The binder covers one face of a DUF1330 domain-containing protein from Pseudomonadota, where a helical stretch carrying several acidic side chains runs beside partly hydrophobic strands. All structures and binding effects described here are computational predictions, with no measurements behind them.

Target sequence: MTAYFLAFGTVRDPDKLAEYIDRSGPSVAAFGGEFVGVSDQTQVLAGVHAHPRTAMFTFPDAATCRAWFESPMYHELEGLREAAADFVFLVFDV

Starting binder, an 83-residue minibinder: MSRLGFFINYAISSVPAGPDEDMADAYARRLRKQRATPEDFAAALRMLRRARRASRNREIRRILGRLIREARRGRRRARRRAQ

Structure prediction before any mutation:
Amino acid sequence: MTAYFLAFGTVRDPDKLAEYIDRSGPSVAAFGGEFVGVSDQTQVLAGVHAHPRTAMFTFPDAATCRAWFESPMYHELEGLREAAADFVFLVFDV
Amino acid sequence: MSRLGFFINYAISSVPAGPDEDMADAYARRLRKQRATPEDFAAALRMLRRARRASRNREIRRILGRLIREARRGRRRARRRAQ
């Protein structure tokens, strides 16, 4: 069983984003998250979507991803995350 | 994977998709602040060098070269701390 986590974003502050990426790594690892890839050149093939950045991770399941997102370890980074970029986060089981 | 490995893997993935000077600079500046073991920096260097060898794009190779130089400096600092 696995879940895919997608982060769609528009970067506001590159230095804060690099810091957020660095500091979030231990929390992702603690919840079994694994990095898949990132691009700053998301292309829309149909429909409406404006975020140029897409990042993808896997988690053991969506419930674990939600536990990660709500964990104190990750949640303390919320201010840094919001200063770094505008994000839409999605997760789903497959 | 170490914290440094996670960060480097992310940075490597980001570079080929569009070598944005602002993000490249940000990754390099953050790498300068890394405090990790000499072994973690050695692993990061292997990742970066592999990525650089895989690219034929001059700008991507230049950006990865900058990250390699920062990681080498980081390893030297880490070795001094271990003495």

The binder's first helix lays Phe6 and Tyr10 against a patch formed by target Ile21, Val28, Phe35, Val38 and Phe57. Its second helix follows the target from Pro14 to Asp22. Mutations always refer to the binder, and each mutant is built on the current lead and compared with it.

S14D+A54G+I60V changes Ser14, which hydrogen-bonds to target Asp40, and two residues in helices 3 and 4 with no steady target contact. The mutant is predicted to bind better and becomes the current lead. Asp14 packs on target Val38 and forms a salt bridge with target Arg53. That pairing may outweigh the nearby like charge of target Asp40 and the loss of hydrogen bonds from binder Ala17 and Tyr27, though the distant mutations could also contribute.

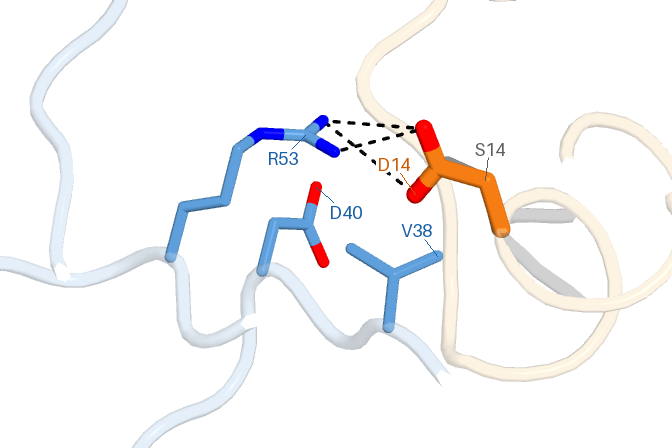
S14D beside target Val38, Asp40 and Arg53, with the old side chain in gray, the new one in orange and target residues in blue. The close-ups each come from a single predicted structure, whose polar contacts are dashed; the text goes by what most predictions agree on, which may be fewer bonds.

Y10G+D22S removes the ring that packs on target Ile21, Phe35, Val38 and Phe57, and alters binder Asp22, which rests on target Pro14. It ranks far worse, and no reliable binding pose emerges. Glycine probably leaves the hydrophobic patch uncovered and loosens the helix.

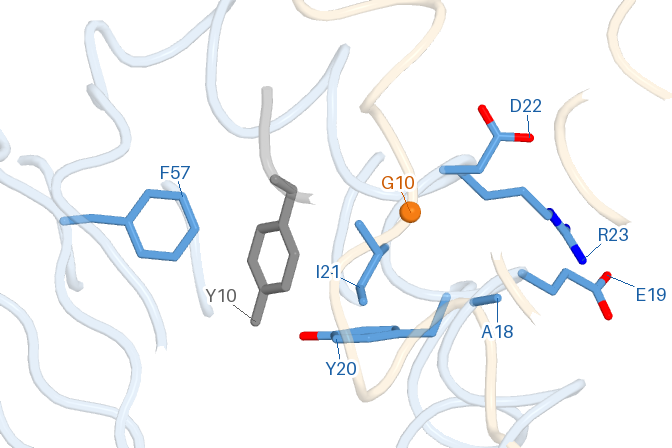
Y10G overlaid on the lead's pose, near target Ile21, Asp22 and Phe57.

A17I+D20E enlarges Ala17, which touches target Ser39, and lengthens a loop residue with no steady contact. The pair is predicted to bind far worse, with its placement uncertain. Branched isoleucine may not fit where alanine does.

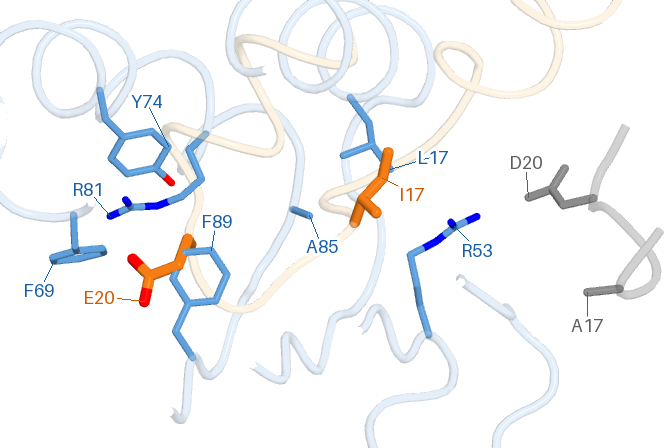
A17I+D20E overlaid on the lead's pose, with target residues including Leu17, Arg53 and Tyr74.

In F7N+N9G, Phe7 gives up a ring that lies on target Ala18 and Asp22, while Asn9 only grazes target Phe35. The result ranks far worse and has no dependable pose. Lost ring packing and a more flexible first helix are both plausible causes.

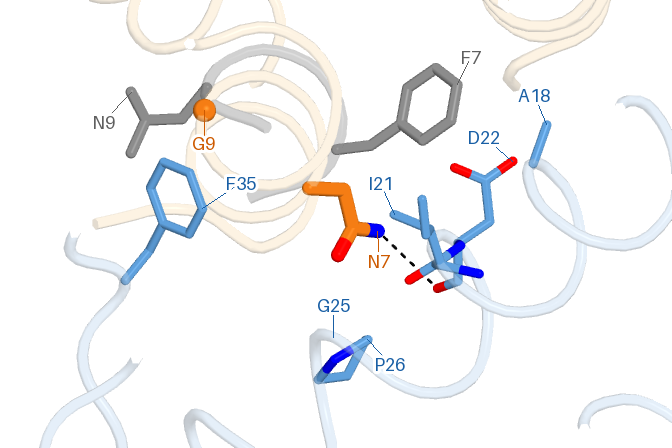
F7N+N9G near target Ala18, Ile21, Asp22 and Phe35.

R3E+Y10F+R30K changes Tyr10 on the hydrophobic patch and both arginines that form salt bridges with target Asp22. This mutant is predicted to bind worse. Phe10 keeps the tyrosine's packing partners and Lys30 pairs with target Glu19 and Asp22, but Glu3 touches only target Pro26. Reversing a charge beside the acidic helix is the likeliest cost.

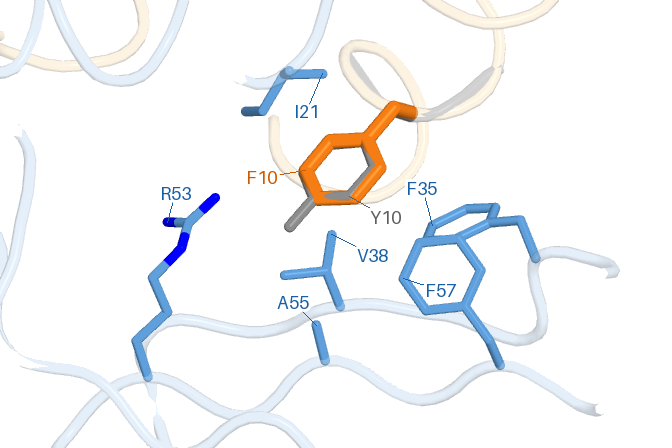
Y10F among target Ile21, Phe35, Val38 and Phe57.

R3K+F7W replaces Arg3, which packs on target Asp22, Arg23 and Pro26 and binds both the side chain and backbone of Asp22, along with its neighbor Phe7. It ranks worse. Lys3 keeps the salt bridge but loses the backbone hydrogen bond. Trp7 hydrogen-bonds to the backbone of target Ala18 and packs on Ile21, which binder Phe6 stops touching. Charge alone may be insufficient at position 3, or the larger ring may displace Phe6.

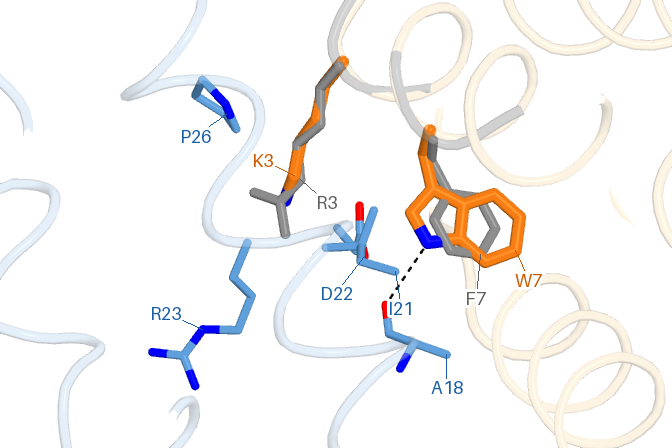
R3K+F7W beside target Ala18, Ile21, Asp22, Arg23 and Pro26.

D20E+A26F+R30A combines the loop mutation with changes to Ala26, which sits on target Pro14 and Asp15, and Arg30, which lies across target Ala18, Glu19 and Asp22. The prediction is far worse binding, without a trustworthy pose. Phenylalanine may push the helices apart while alanine removes the packing at position 30.

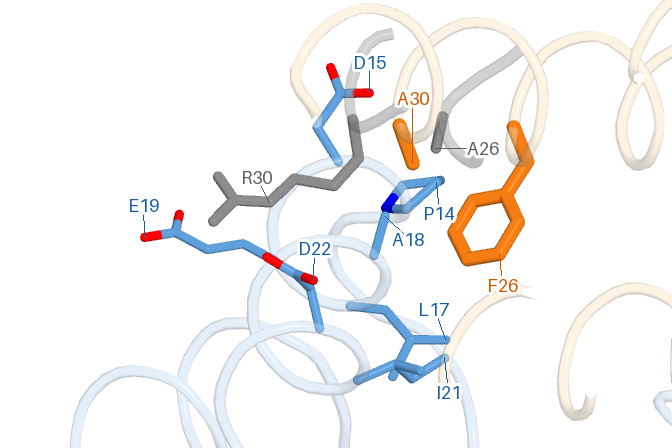
A26F+R30A facing target Pro14, Asp15, Ala18, Glu19 and Asp22.

R3M+F6Y+M23G alters Arg3 at target Asp22, Phe6 on target Ile21, Gly25, Val28 and Phe57, and Met23 on target Pro14 and Leu17. It ranks far worse and cannot be placed with confidence. A lost salt bridge, a hydroxyl in a nonpolar site or a missing side chain could each be responsible.

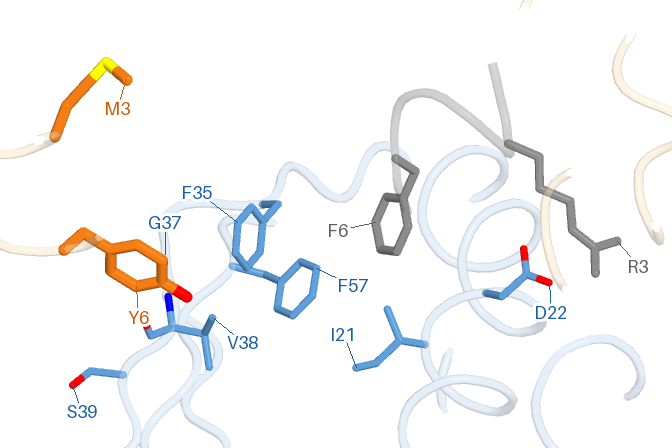
R3M+F6Y overlaid on the lead's pose, near target Ile21, Asp22, Phe35 and Phe57.

F7E+Y27I+R29M replaces Phe7 on target Ala18 and Asp22, Tyr27 on target Ile21, and Arg29, the salt-bridge partner of target Asp15. This combination is predicted to bind far worse, with no convincing pose. It removes two rings and makes the binder more negative opposite an acidic surface, which probably disfavors association.

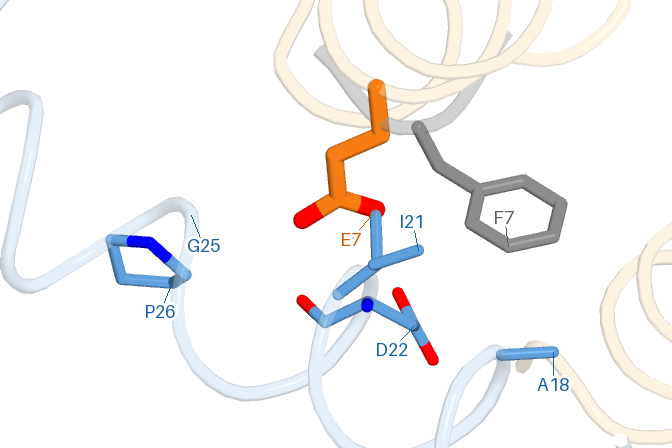
F7E overlaid on the lead's pose, near target Ala18, Ile21 and Asp22.

R3Y+A17R+G18T changes Arg3 at target Asp22, Ala17 at target Ser39, and loop residue Gly18, which brushes target Asp40 and Gln41. The mutant ranks far worse and its binding mode is unresolved. Tyrosine cannot supply the salt bridge, and the larger residues may crowd the end of helix 1.

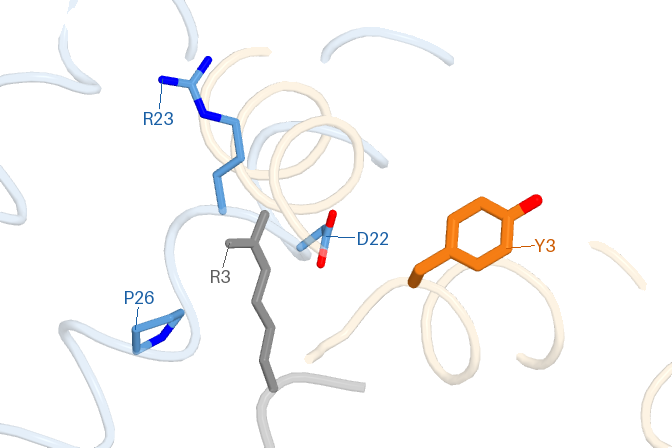
R3Y overlaid on the lead's pose, beside target Asp22, Arg23 and Pro26.

D14Y+Q34S swaps Asp14, paired with target Arg53, and Gln34, hydrogen-bonded to target Asp22. It is predicted to bind far worse. Tyr14 packs on and hydrogen-bonds to target Asp40, but the salt bridge disappears, as does the hydrogen bond from binder Ser13 to the backbone of target Val38. Ser34 makes no steady contact. One new polar link apparently cannot replace three.

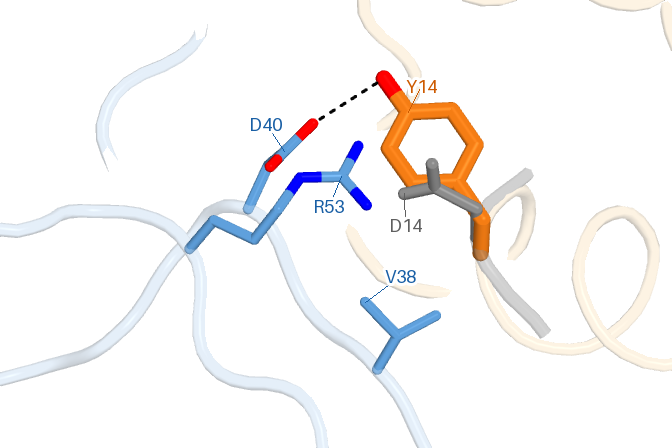
D14Y beside target Val38, Asp40 and Arg53.

Y10H+A26L changes Tyr10 on the hydrophobic patch and Ala26 against target Pro14 and Asp15. The pair ranks far worse. His10 misses target Val38, and although Leu26 keeps alanine's partners, binder Met23 loses target Leu17 and binder Tyr27 loses target Ile21. This suggests that leucine props helix 2 away, while the more polar histidine covers the patch less well.

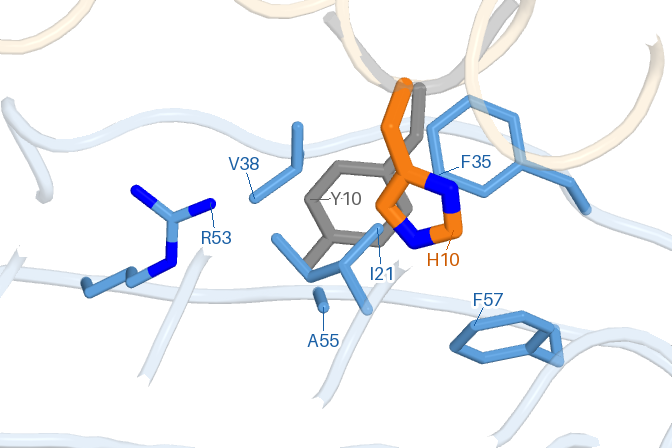
Y10H among target Ile21, Phe35, Val38 and Phe57.

Y10F+A26V puts subtler changes at the same two contact sites. It too is predicted to bind far worse. Phe10 retains all four packing partners and Val26 both of its own, yet binder Met23 and Tyr27 lose the same contacts as with leucine. The repeat points to limited room at position 26, though the missing tyrosine hydroxyl may also matter.

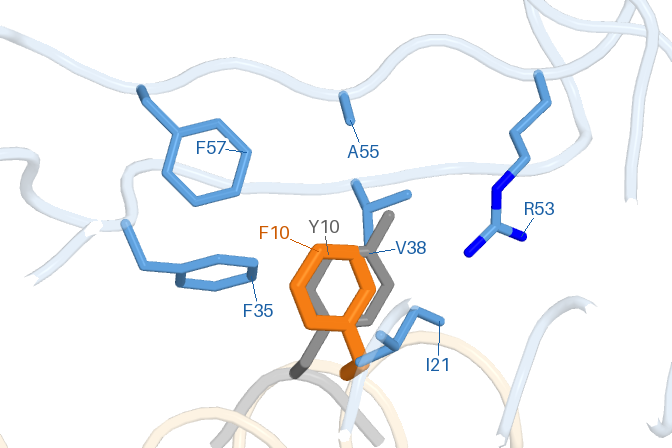
Y10F with target Ile21, Phe35, Val38, Arg53 and Phe57.

N9R+D14S+R30Q changes Asn9 at the edge of target Phe35, and the residues that form salt bridges with target Arg53 and Asp22. It ranks worse. Arg9 packs on Phe35, Ser14 returns to target Asp40, and Gln30 keeps arginine's packing while hydrogen-bonding to target Asp22. Binder Tyr27 regains its hydrogen bond to Arg53, but this may not compensate for losing Asp14.

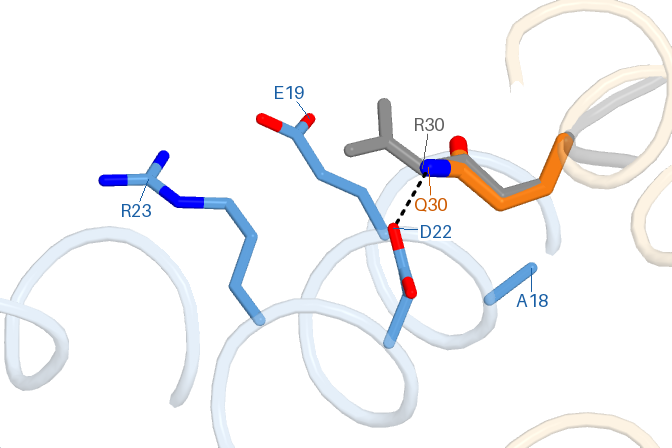
R30Q beside target Ala18, Glu19, Asp22 and Arg23.

N9D+A26M+R30Q alters Asn9 near target Phe35, Ala26 on target Pro14 and Asp15, and Arg30 on the acidic helix. Binding is predicted to be far worse, and the pose is uncertain. Crowding at position 26 again fits the result, although the added negative charge may contribute.

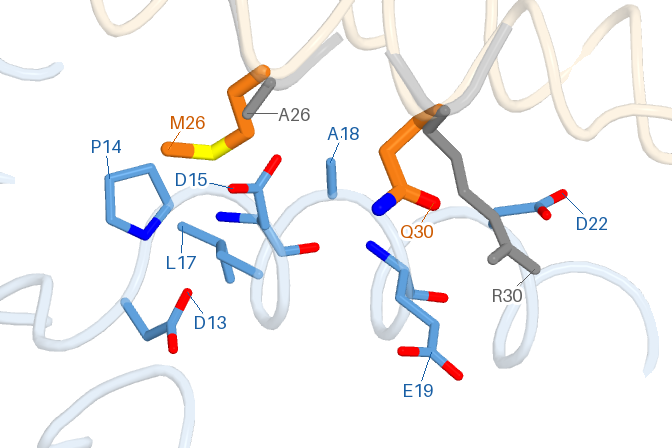
A26M+R30Q overlaid on the lead's pose, near target Pro14, Asp15, Glu19 and Asp22.

P16T+E70I replaces a proline late in helix 1 and a glutamate in helix 4, neither in steady contact with the target. The mutant ranks better and becomes the current lead. Neither new residue makes steady contact, and the only addition is binder Tyr27 packing on target Ala18. The contacts explain little here; removing proline may relax the helix.

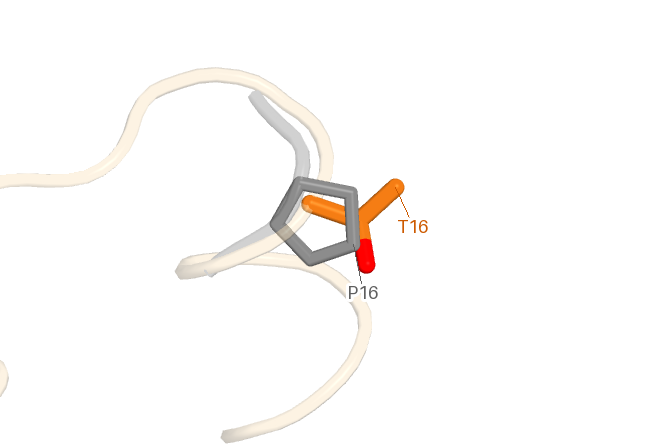
P16T, with no target residue close enough to be drawn.

R30Q+G54S changes Arg30, which packs on target Ala18, Glu19 and Asp22 and pairs with the last, and Gly54, away from the interface. It ranks about the same, so the current lead stays. Gln30 preserves the packing and trades the salt bridge for a hydrogen bond. Charge therefore seems dispensable here, suggesting that the other mutations drive the earlier losses involving R30Q.

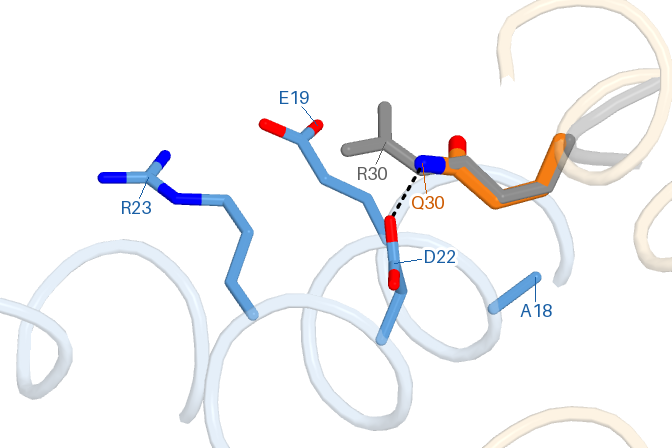
R30Q against target Ala18, Glu19, Asp22 and Arg23.

The best design overall carries S14D+P16T+A54G+I60V+E70I. It has a confidently modelled interface and is predicted to bind far better than the starting binder.

Final sequence: MSRLGFFINYAISDVTAGPDEDMADAYARRLRKQRATPEDFAAALRMLRRARRGSRNREVRRILGRLIRIARRGRRRARRRAQ

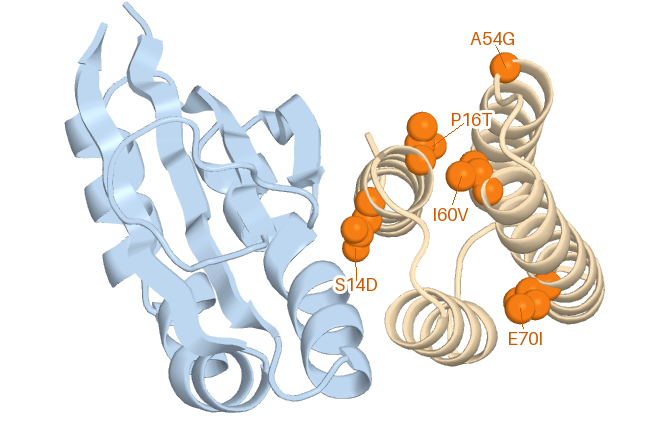
The whole final complex, with the target in pale blue, the binder in pale orange and side chains that differ from the start as orange spheres.

The predictions favor a binder that covers the target's hydrophobic patch with Phe6 and Tyr10 and rests Phe7 on its helix, with Met23 and Tyr27 adding packing around target Leu17 and Ile21. Around target Asp22, they favor arginine at binder position 3, a hydrogen-bonding Gln34 and a long polar residue at position 30, where arginine and glutamine both serve. Binder Arg29 pairs with target Asp15, and an aspartate at binder position 14 appears well suited to target Arg53.

They disfavor enlarging binder Ala17 or Ala26, stripping the aromatic rings from helix 1, and placing acidic side chains opposite the target's acidic helix. Changes away from the interface can also improve the ranking. Because every mutant combines mutations, each single-position preference remains an inference.